# Interface substitutions in a minibinder against a fungal glutathione peroxidase

The starting design was a 75-residue minibinder that met its target, a fungal glutathione peroxidase, with two helices and the loop between them.

Target sequence: MAAKQAAEKFISEHAIAIFSKSYCPYCARAKGVISSLKIDQSKVGVLELDENQDGSSIQGYLGEKTGQRTVPNIFISGKHLGGCDDLLKAQSSGELEKLVASL

Starting design: SNKEEAARRAGIIERMIARLAKRVGIKPYGIPEDVAEKFGDAVVAAARRGEELSDELLDRIYERIAAEYIASLRQ

Modelled complex:
């Protein structure tokens, strides 16, 4: 309940929502890709699951919602993009540019 | 600080990822994200129990998770 509400609120409040762990190198790489985008960075939200008391429950909810439990777990405009590998593929294909064009 | 500690732990985890990637002959970010997360979760769990992150402890964590991953490649 609380985990679902927290996750959905975070997804809805940010044009790009990144569920992350502060010690995860793949999360750091994903953040680097997102910060390189020419967008209003105030629209980017990062939720560090390891620093949130509900983090494990939020991660579990995201697994149920998306089929992906791993971090980074990335949403753009409320739509599930995927993990680090999905972000890199979207970047190299030009799809990431399209997804963030209206941001 | 939390940021300094997070950075130190990220370095430890990145070295585990690189070590495993070299062992199986792939690029570091070819290691699956769930395997990388297991390394991180195990290191942080040990630190939270008050254990010293000695070379011996880190090697035990590495070998356990590396063995699990390598075994999974045979399915």
């Amino acid at each position: 309940m609380a985990a679902k509400q927290a996750a959905e609120k975070f997804i809805s409040e940010h044009a790009i929502a990144i569920f992350s762990k502060s010690y995860c190198p793949y999360c750091a790489r994903a953040k680097g890709v997102i910060s390189s985008l020419k967008i209003d960075q105030s629209k980017v939200g990062v939720l560090e699951l390891d620093e949130n008391q509900d983090g494990s429950s939020i991660q579990g909810y995201l697994g149920e919602k998306t089929g992906q439990r791993t971090v980074p777990n990335i949403f753009i405009s409320g739509k599930h993009l995927g993990g680090c590998d999905d972000l890199l593929k979207a970047q190299s294909s030009g799809e990431l540019e399209k997804l963030v064009a209206s941001l | 600080s939390n940021k300094e500690e997070a950075a130190r732990r990220a370095g430890i985890i990145e070295r585990m990822i690189a070590r495993l990637a070299k062992r199986v002959g792939i690029k570091p970010y070819g290691i699956p994200e769930d395997v990388a997360e297991k390394f991180g979760d195990a290191v942080v769990a040990a630190a939270r129990r008050g254990e010293e992150l000695s070379d011996e402890l880190l090697d035990r964590i590495y070998e356990r998770i590396a063995a699990e991953y390598i075994a999974s490649l045979r399915q």

On binder helix 1, Ala6, Ala10, Ile13 and Ile17 lay along target Ser22, Tyr23 and Pro25. The binder's loop made backbone hydrogen bonds to target Tyr26. On helix 2, Glu33 hydrogen-bonded to the backbone of target Cys84 and Asp85, while Glu37 and Asp41 formed salt bridges with target Lys21.

All structures and binding outcomes came from computed models of the complex, not from measurement. Each candidate carried substitutions in the binder and was compared with the incumbent, the best design up to that point.

## The acidic face of helix 2

With Ala10Tyr/Glu37Tyr, predicted affinity fell sharply, and the binder could not be placed reliably. Ala10 had rested on target Tyr23, while Glu37 had paired with target Lys21 and hydrogen-bonded to target Gln59 and the Val71 backbone. An uncharged ring probably could not replace that network, although crowding at position 10 may also have contributed.

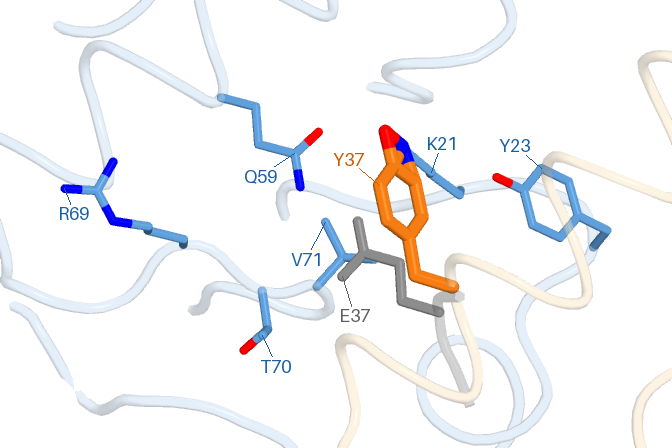
Glu37Tyr, with the old side chain in gray, the new one in orange, and target residues including Lys21, Gln59 and Val71 in blue. Throughout, dashed lines are the polar contacts of just the one model drawn; the text follows the consensus of the predictions, so the two can differ.

Ala6Met/Glu33Tyr was predicted to bind far worse and gave no dependable binding geometry. Ala6 had touched target Ser22, and Glu33 had fitted against target Tyr26, Gly83 and Cys84. Losing the carboxylate that engaged the target backbone was a plausible cause.

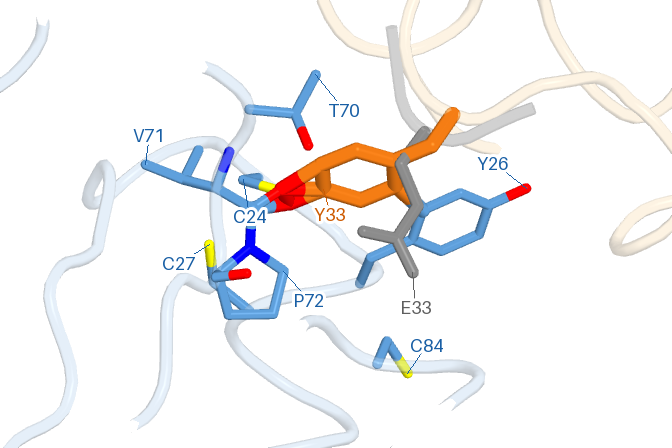
Glu33Tyr beside target Tyr26, Pro72 and Cys84.

The Pro28Ala/Glu37Asp candidate was expected to be a weaker binder. Binder Ala28 preserved the backbone hydrogen bond to target Tyr26, but Asp37 kept only its bond to the target Val71 backbone. Binder Ile17 also lost contact with target Pro25. Aspartate retained the charge yet seemed too short to reach target Lys21 and Gln59.

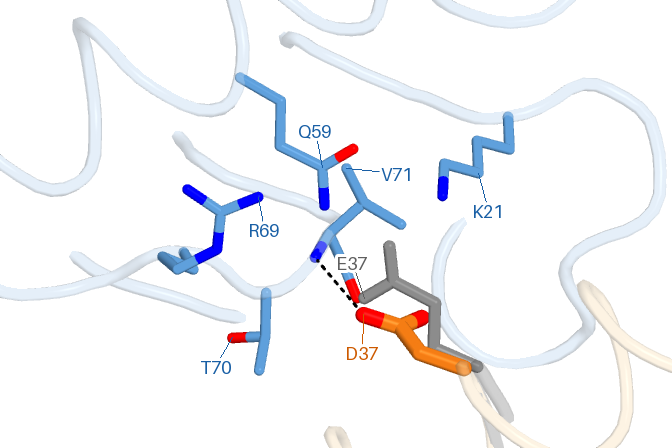
Glu37Asp with target Lys21, Gln59 and Val71.

Gly30Asp/Glu37Trp caused a large drop in predicted affinity and left the binder's position uncertain. Gly30 had only grazed target Tyr26. The likelier problem was a bulky indole in the polar site of Glu37, though replacing glycine might also have strained the loop.

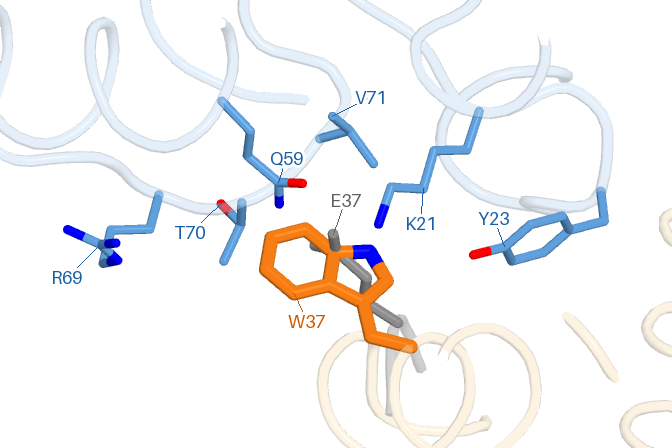
Glu37Trp near target Lys21, Tyr23, Gln59 and Val71.

Glu33Gln/Asp41Trp was predicted to bind much more weakly, with no trustworthy model of the complex. Asp41 had paired with target Lys21 and hydrogen-bonded to target Tyr23, a role poorly suited to tryptophan. Glutamine kept the length of Glu33 without its charge, but the two effects could not be separated.

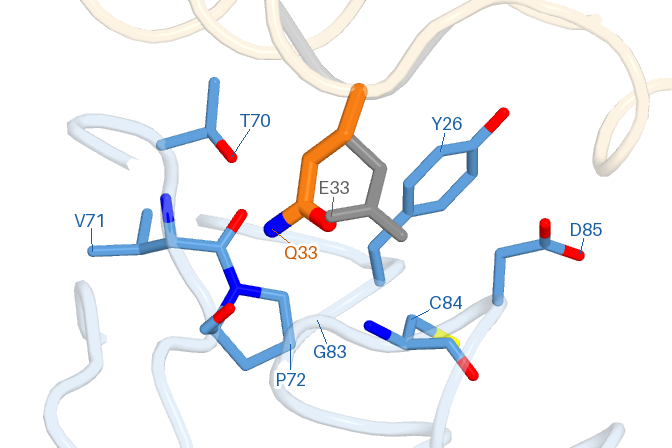
Glu33Gln, overlaid on the earlier design's pose, with target Tyr26, Cys84 and Asp85.

## Contacts around target Tyr23 and Tyr26

For Arg9Pro/Ala10Leu, predicted binding was far worse, and no clear docking arrangement emerged. Arg9 had made only marginal contact with target Tyr23, against which Ala10 had sat. Proline lacks the amide hydrogen needed within a helix and may have distorted helix 1, so the result said little about leucine.

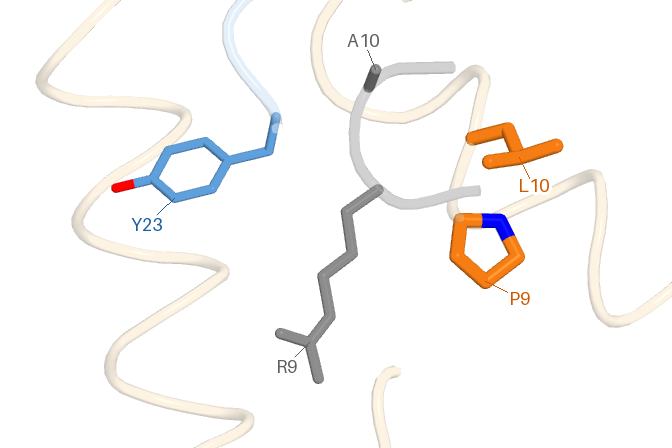
Arg9Pro/Ala10Leu, overlaid on the earlier design's pose, beside target Tyr23.

Tyr29Glu/Ile31Met lowered predicted affinity. Binder Tyr29 had lain against target Tyr26 and Arg29, whereas glutamate only brushed these residues and target Asp85. Met31 kept the backbone hydrogen bond to target Tyr26, but binder Ile17 lost its contact with target Pro25. Reduced packing, with nothing gained in return, may have explained the decline.

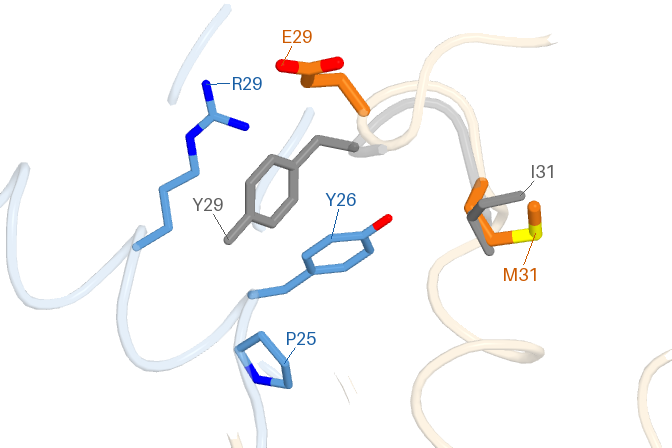
Tyr29Glu/Ile31Met with target Pro25, Tyr26 and Arg29.

Glu33Pro/Glu37Asp was expected to be a much weaker binder, and its placement was unresolved. Proline could not supply the side-chain hydrogen bonds to target Cys84 and Asp85, and aspartate shortened the reach toward target Lys21. Both polar anchors were probably compromised together.

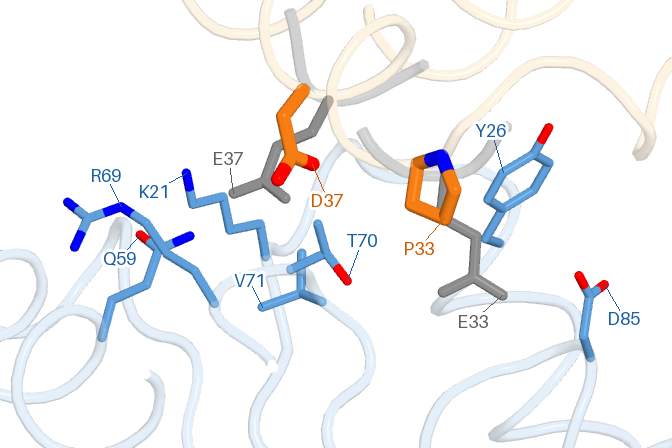
Glu33Pro/Glu37Asp among target Lys21, Tyr26, Val71 and Asp85.

The Ala6Tyr/Tyr29Met candidate was predicted to bind worse. Tyr6 stayed against target Ser22 and added a hydrogen bond to target Glu51, while binder Met29 touched target Tyr26 but no longer target Arg29. The new bond apparently did not offset the lost packing or a possible cost of bulk at position 6.

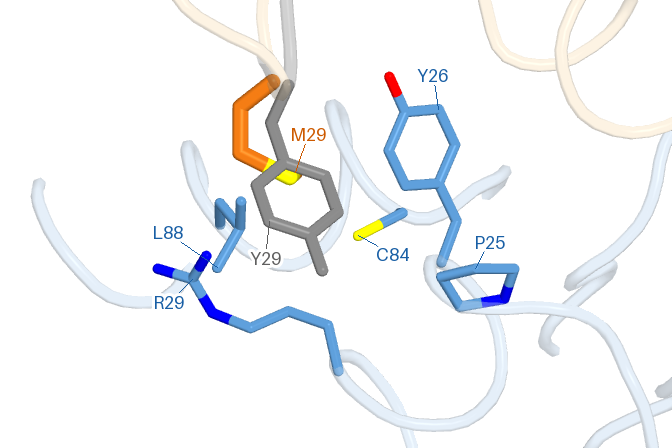
Tyr29Met near target Pro25, Tyr26 and Arg29.

Predicted affinity fell steeply with Tyr29Ile/Glu33His, which yielded no reliable complex. The pair removed both the ring beside target Tyr26 and Arg29 and the carboxylate at target Cys84 and Asp85. Histidine, more rigid and largely neutral, was presumably a poor partner for that stretch of backbone.

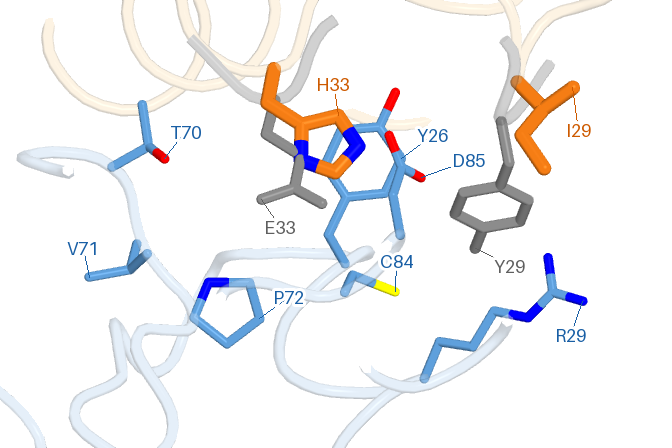
Tyr29Ile/Glu33His with target Tyr26, Arg29, Cys84 and Asp85.

## Helix 1 along target Ser22 to Ala28

Ala6Ser/Ile13Val was predicted to bind better and replaced the starting design as the incumbent. Ser6 kept the contact with target Ser22 and added a hydrogen bond to it. The smaller Val13 remained on target Pro25 but no longer reached target Tyr23. A compact hydroxyl plausibly suited this polar edge of the site, although neither substitution was tested alone.

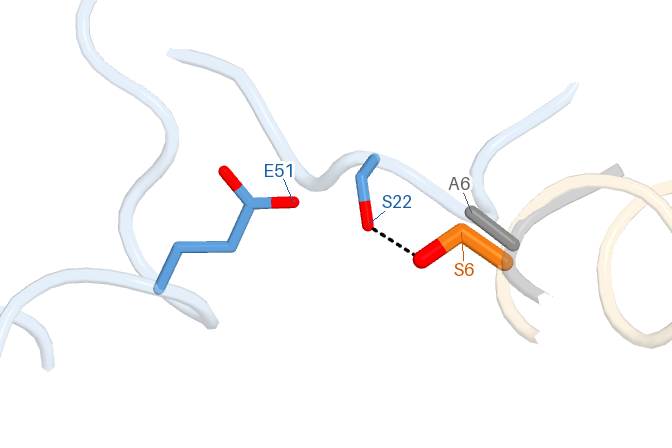
Ala6Ser beside target Ser22 and Glu51.

Adding Arg9Phe/Ala10Ile raised predicted affinity greatly, and both substitutions were carried forward. Phe9 settled against target Tyr23, which arginine had scarcely reached, and Ile10 covered target Pro25 as well as Tyr23. Fuller nonpolar burial of these rings appeared to outweigh the loss of a hydrogen bond from binder Arg48 to the target Asp50 backbone.

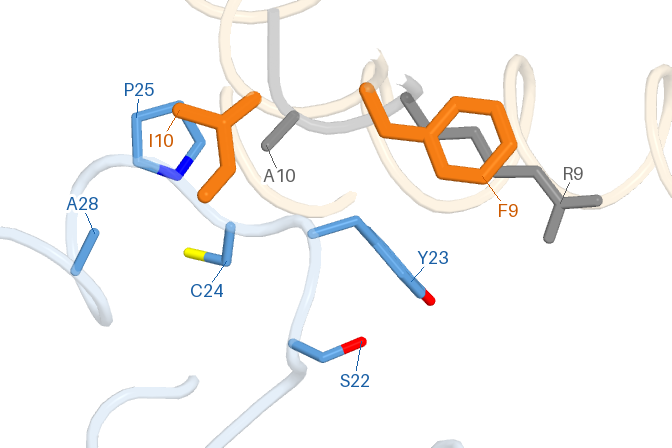
Arg9Phe/Ala10Ile with target Tyr23, Cys24 and Pro25.

Ile10Met/Tyr29Glu was predicted to bind more tightly and became the incumbent. Met10 retained target Tyr23 and Pro25 and extended to target Cys24 and Ala28. Binder Glu29 exchanged the tyrosine's packing for a backbone hydrogen bond to target Tyr26. Elsewhere, binder Arg48 regained its bond to target Asp50, and Phe9 came away from target Tyr23. Since Tyr29Glu had earlier accompanied a predicted decline, the long, flexible methionine was the likelier source of the gain, though this was not isolated.

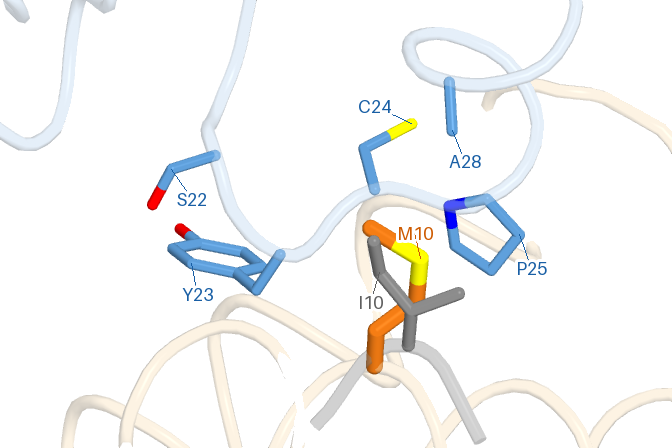
Ile10Met with target Tyr23, Cys24, Pro25 and Ala28.

## Helix 2 and the flanking contacts

Val13Ile/Gly40Trp was expected to be a far weaker binder and could not be docked with confidence. Val13 had contacted target Pro25, and Gly40 had lain just within reach of target Tyr23. Isoleucine had been accommodated at position 13 in the starting design, so the more probable cause was a lack of room for tryptophan.

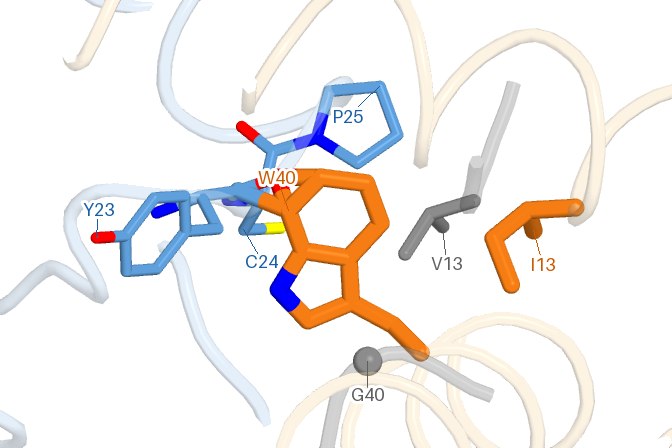
Val13Ile/Gly40Trp beside target Tyr23, Cys24 and Pro25.

With Glu33Trp/Glu37Tyr, the design was predicted to bind far worse, and its orientation was indeterminate. Aromatic rings replaced the glutamates that had engaged target Lys21, Gln59 and the backbone at Val71, Cys84 and Asp85. The remodelled helix 1 apparently could not compensate for their loss.

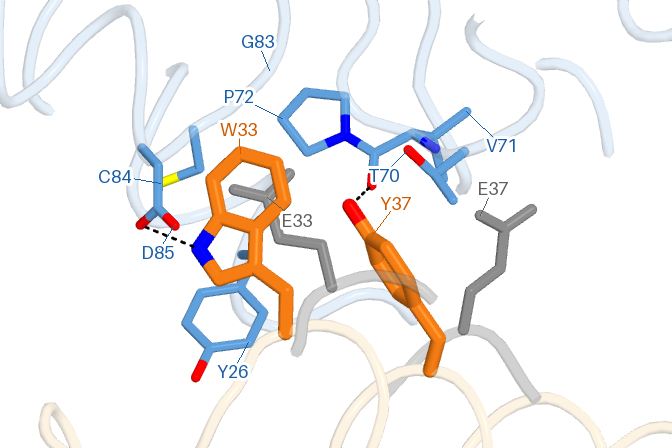
Glu33Trp/Glu37Tyr near target Tyr26, Val71, Cys84 and Asp85.

Pro28Val/Asp34Phe left predicted affinity essentially unchanged and was not retained. Binder Val28 made the same hydrogen bond to target Tyr26 as proline, consistent with a contact through the main chain. Phe34, like the aspartate before it, only skimmed target Thr70.

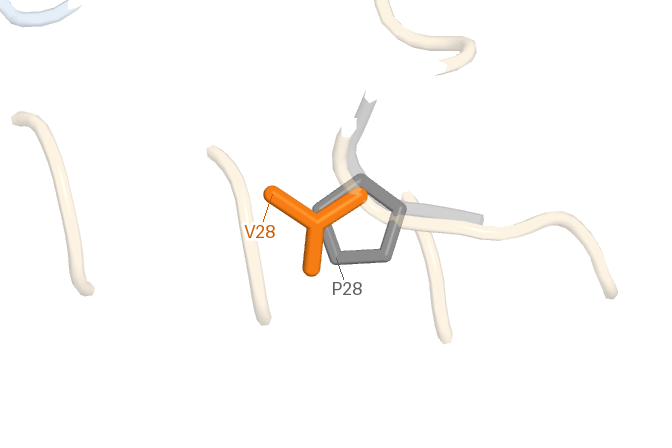
Pro28Val, with no target residue close enough to be drawn.

The Ser6Thr/Glu37Gln candidate was predicted to bind more weakly. Thr6 touched target Ser22 without hydrogen-bonding to it. Gln37 kept the bonds to target Gln59 and Val71, added one to the target Arg69 backbone and leaned on target Thr70, but lost the salt bridge and the packing against target Lys21 and Val71. Binder Glu29 traded its backbone bond to target Tyr26 for a salt bridge with target Arg29. The charge at position 37, the serine's hydrogen bond, or both probably mattered more than the contacts gained.

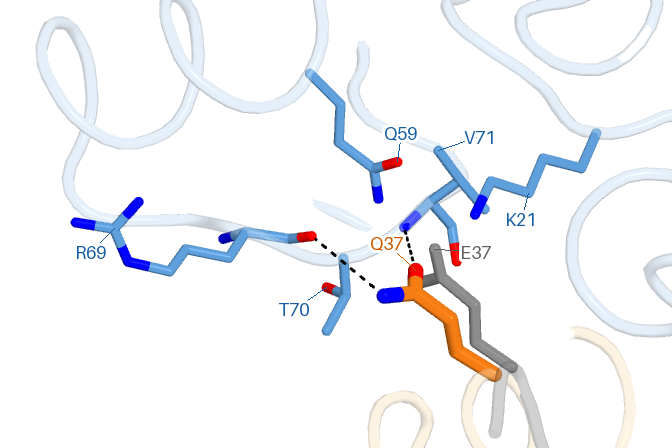
Glu37Gln with target Lys21, Gln59, Arg69, Thr70 and Val71.

## The interface as a whole

The best design overall came from the Ile10Met/Tyr29Glu candidate. It differed from the start by Ala6Ser/Arg9Phe/Ala10Met/Ile13Val/Tyr29Glu and was predicted to bind far better, with a confidently modelled interface.

Final design: SNKEESARFMGIVERMIARLAKRVGIKPEGIPEDVAEKFGDAVVAAARRGEELSDELLDRIYERIAAEYIASLRQ

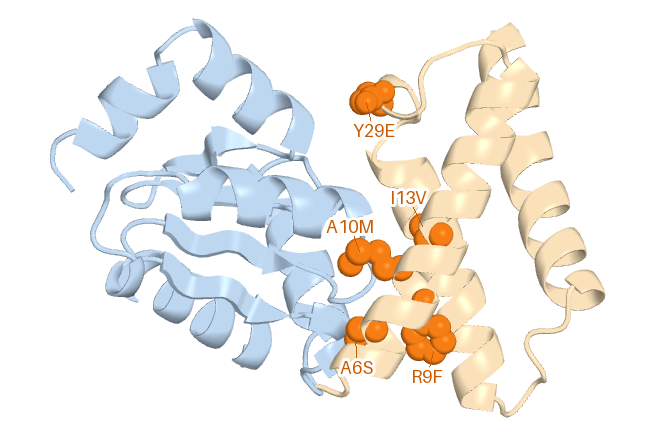
The final complex, with the target in pale blue, the binder in pale orange and side chains that differ from the start as orange spheres.

The predictions favored a binder with an acidic helix 2: Glu33 against the backbone of target Cys84 and Asp85, despite the nearby like charge, and Glu37 and Asp41 around target Lys21. Position 37 appeared to need both the length and the charge of glutamate. Every candidate that altered one of these acids lost predicted affinity, although each also carried a second substitution.

On helix 1, the predictions favored isoleucine or methionine at position 10 over target Tyr23 and Pro25, an aliphatic residue at 13, and a small hydrogen-bonding serine at 6. The loop held target Tyr26 through its backbone at positions 28, 29 and 31, supported by nonpolar Ala36, while binder Val44 covered target Tyr23. The changes to avoid were aromatic residues at positions 33, 37, 40 and 41, proline within helix 1 or at position 33, and giving up the packing of binder Tyr29 without a gain elsewhere.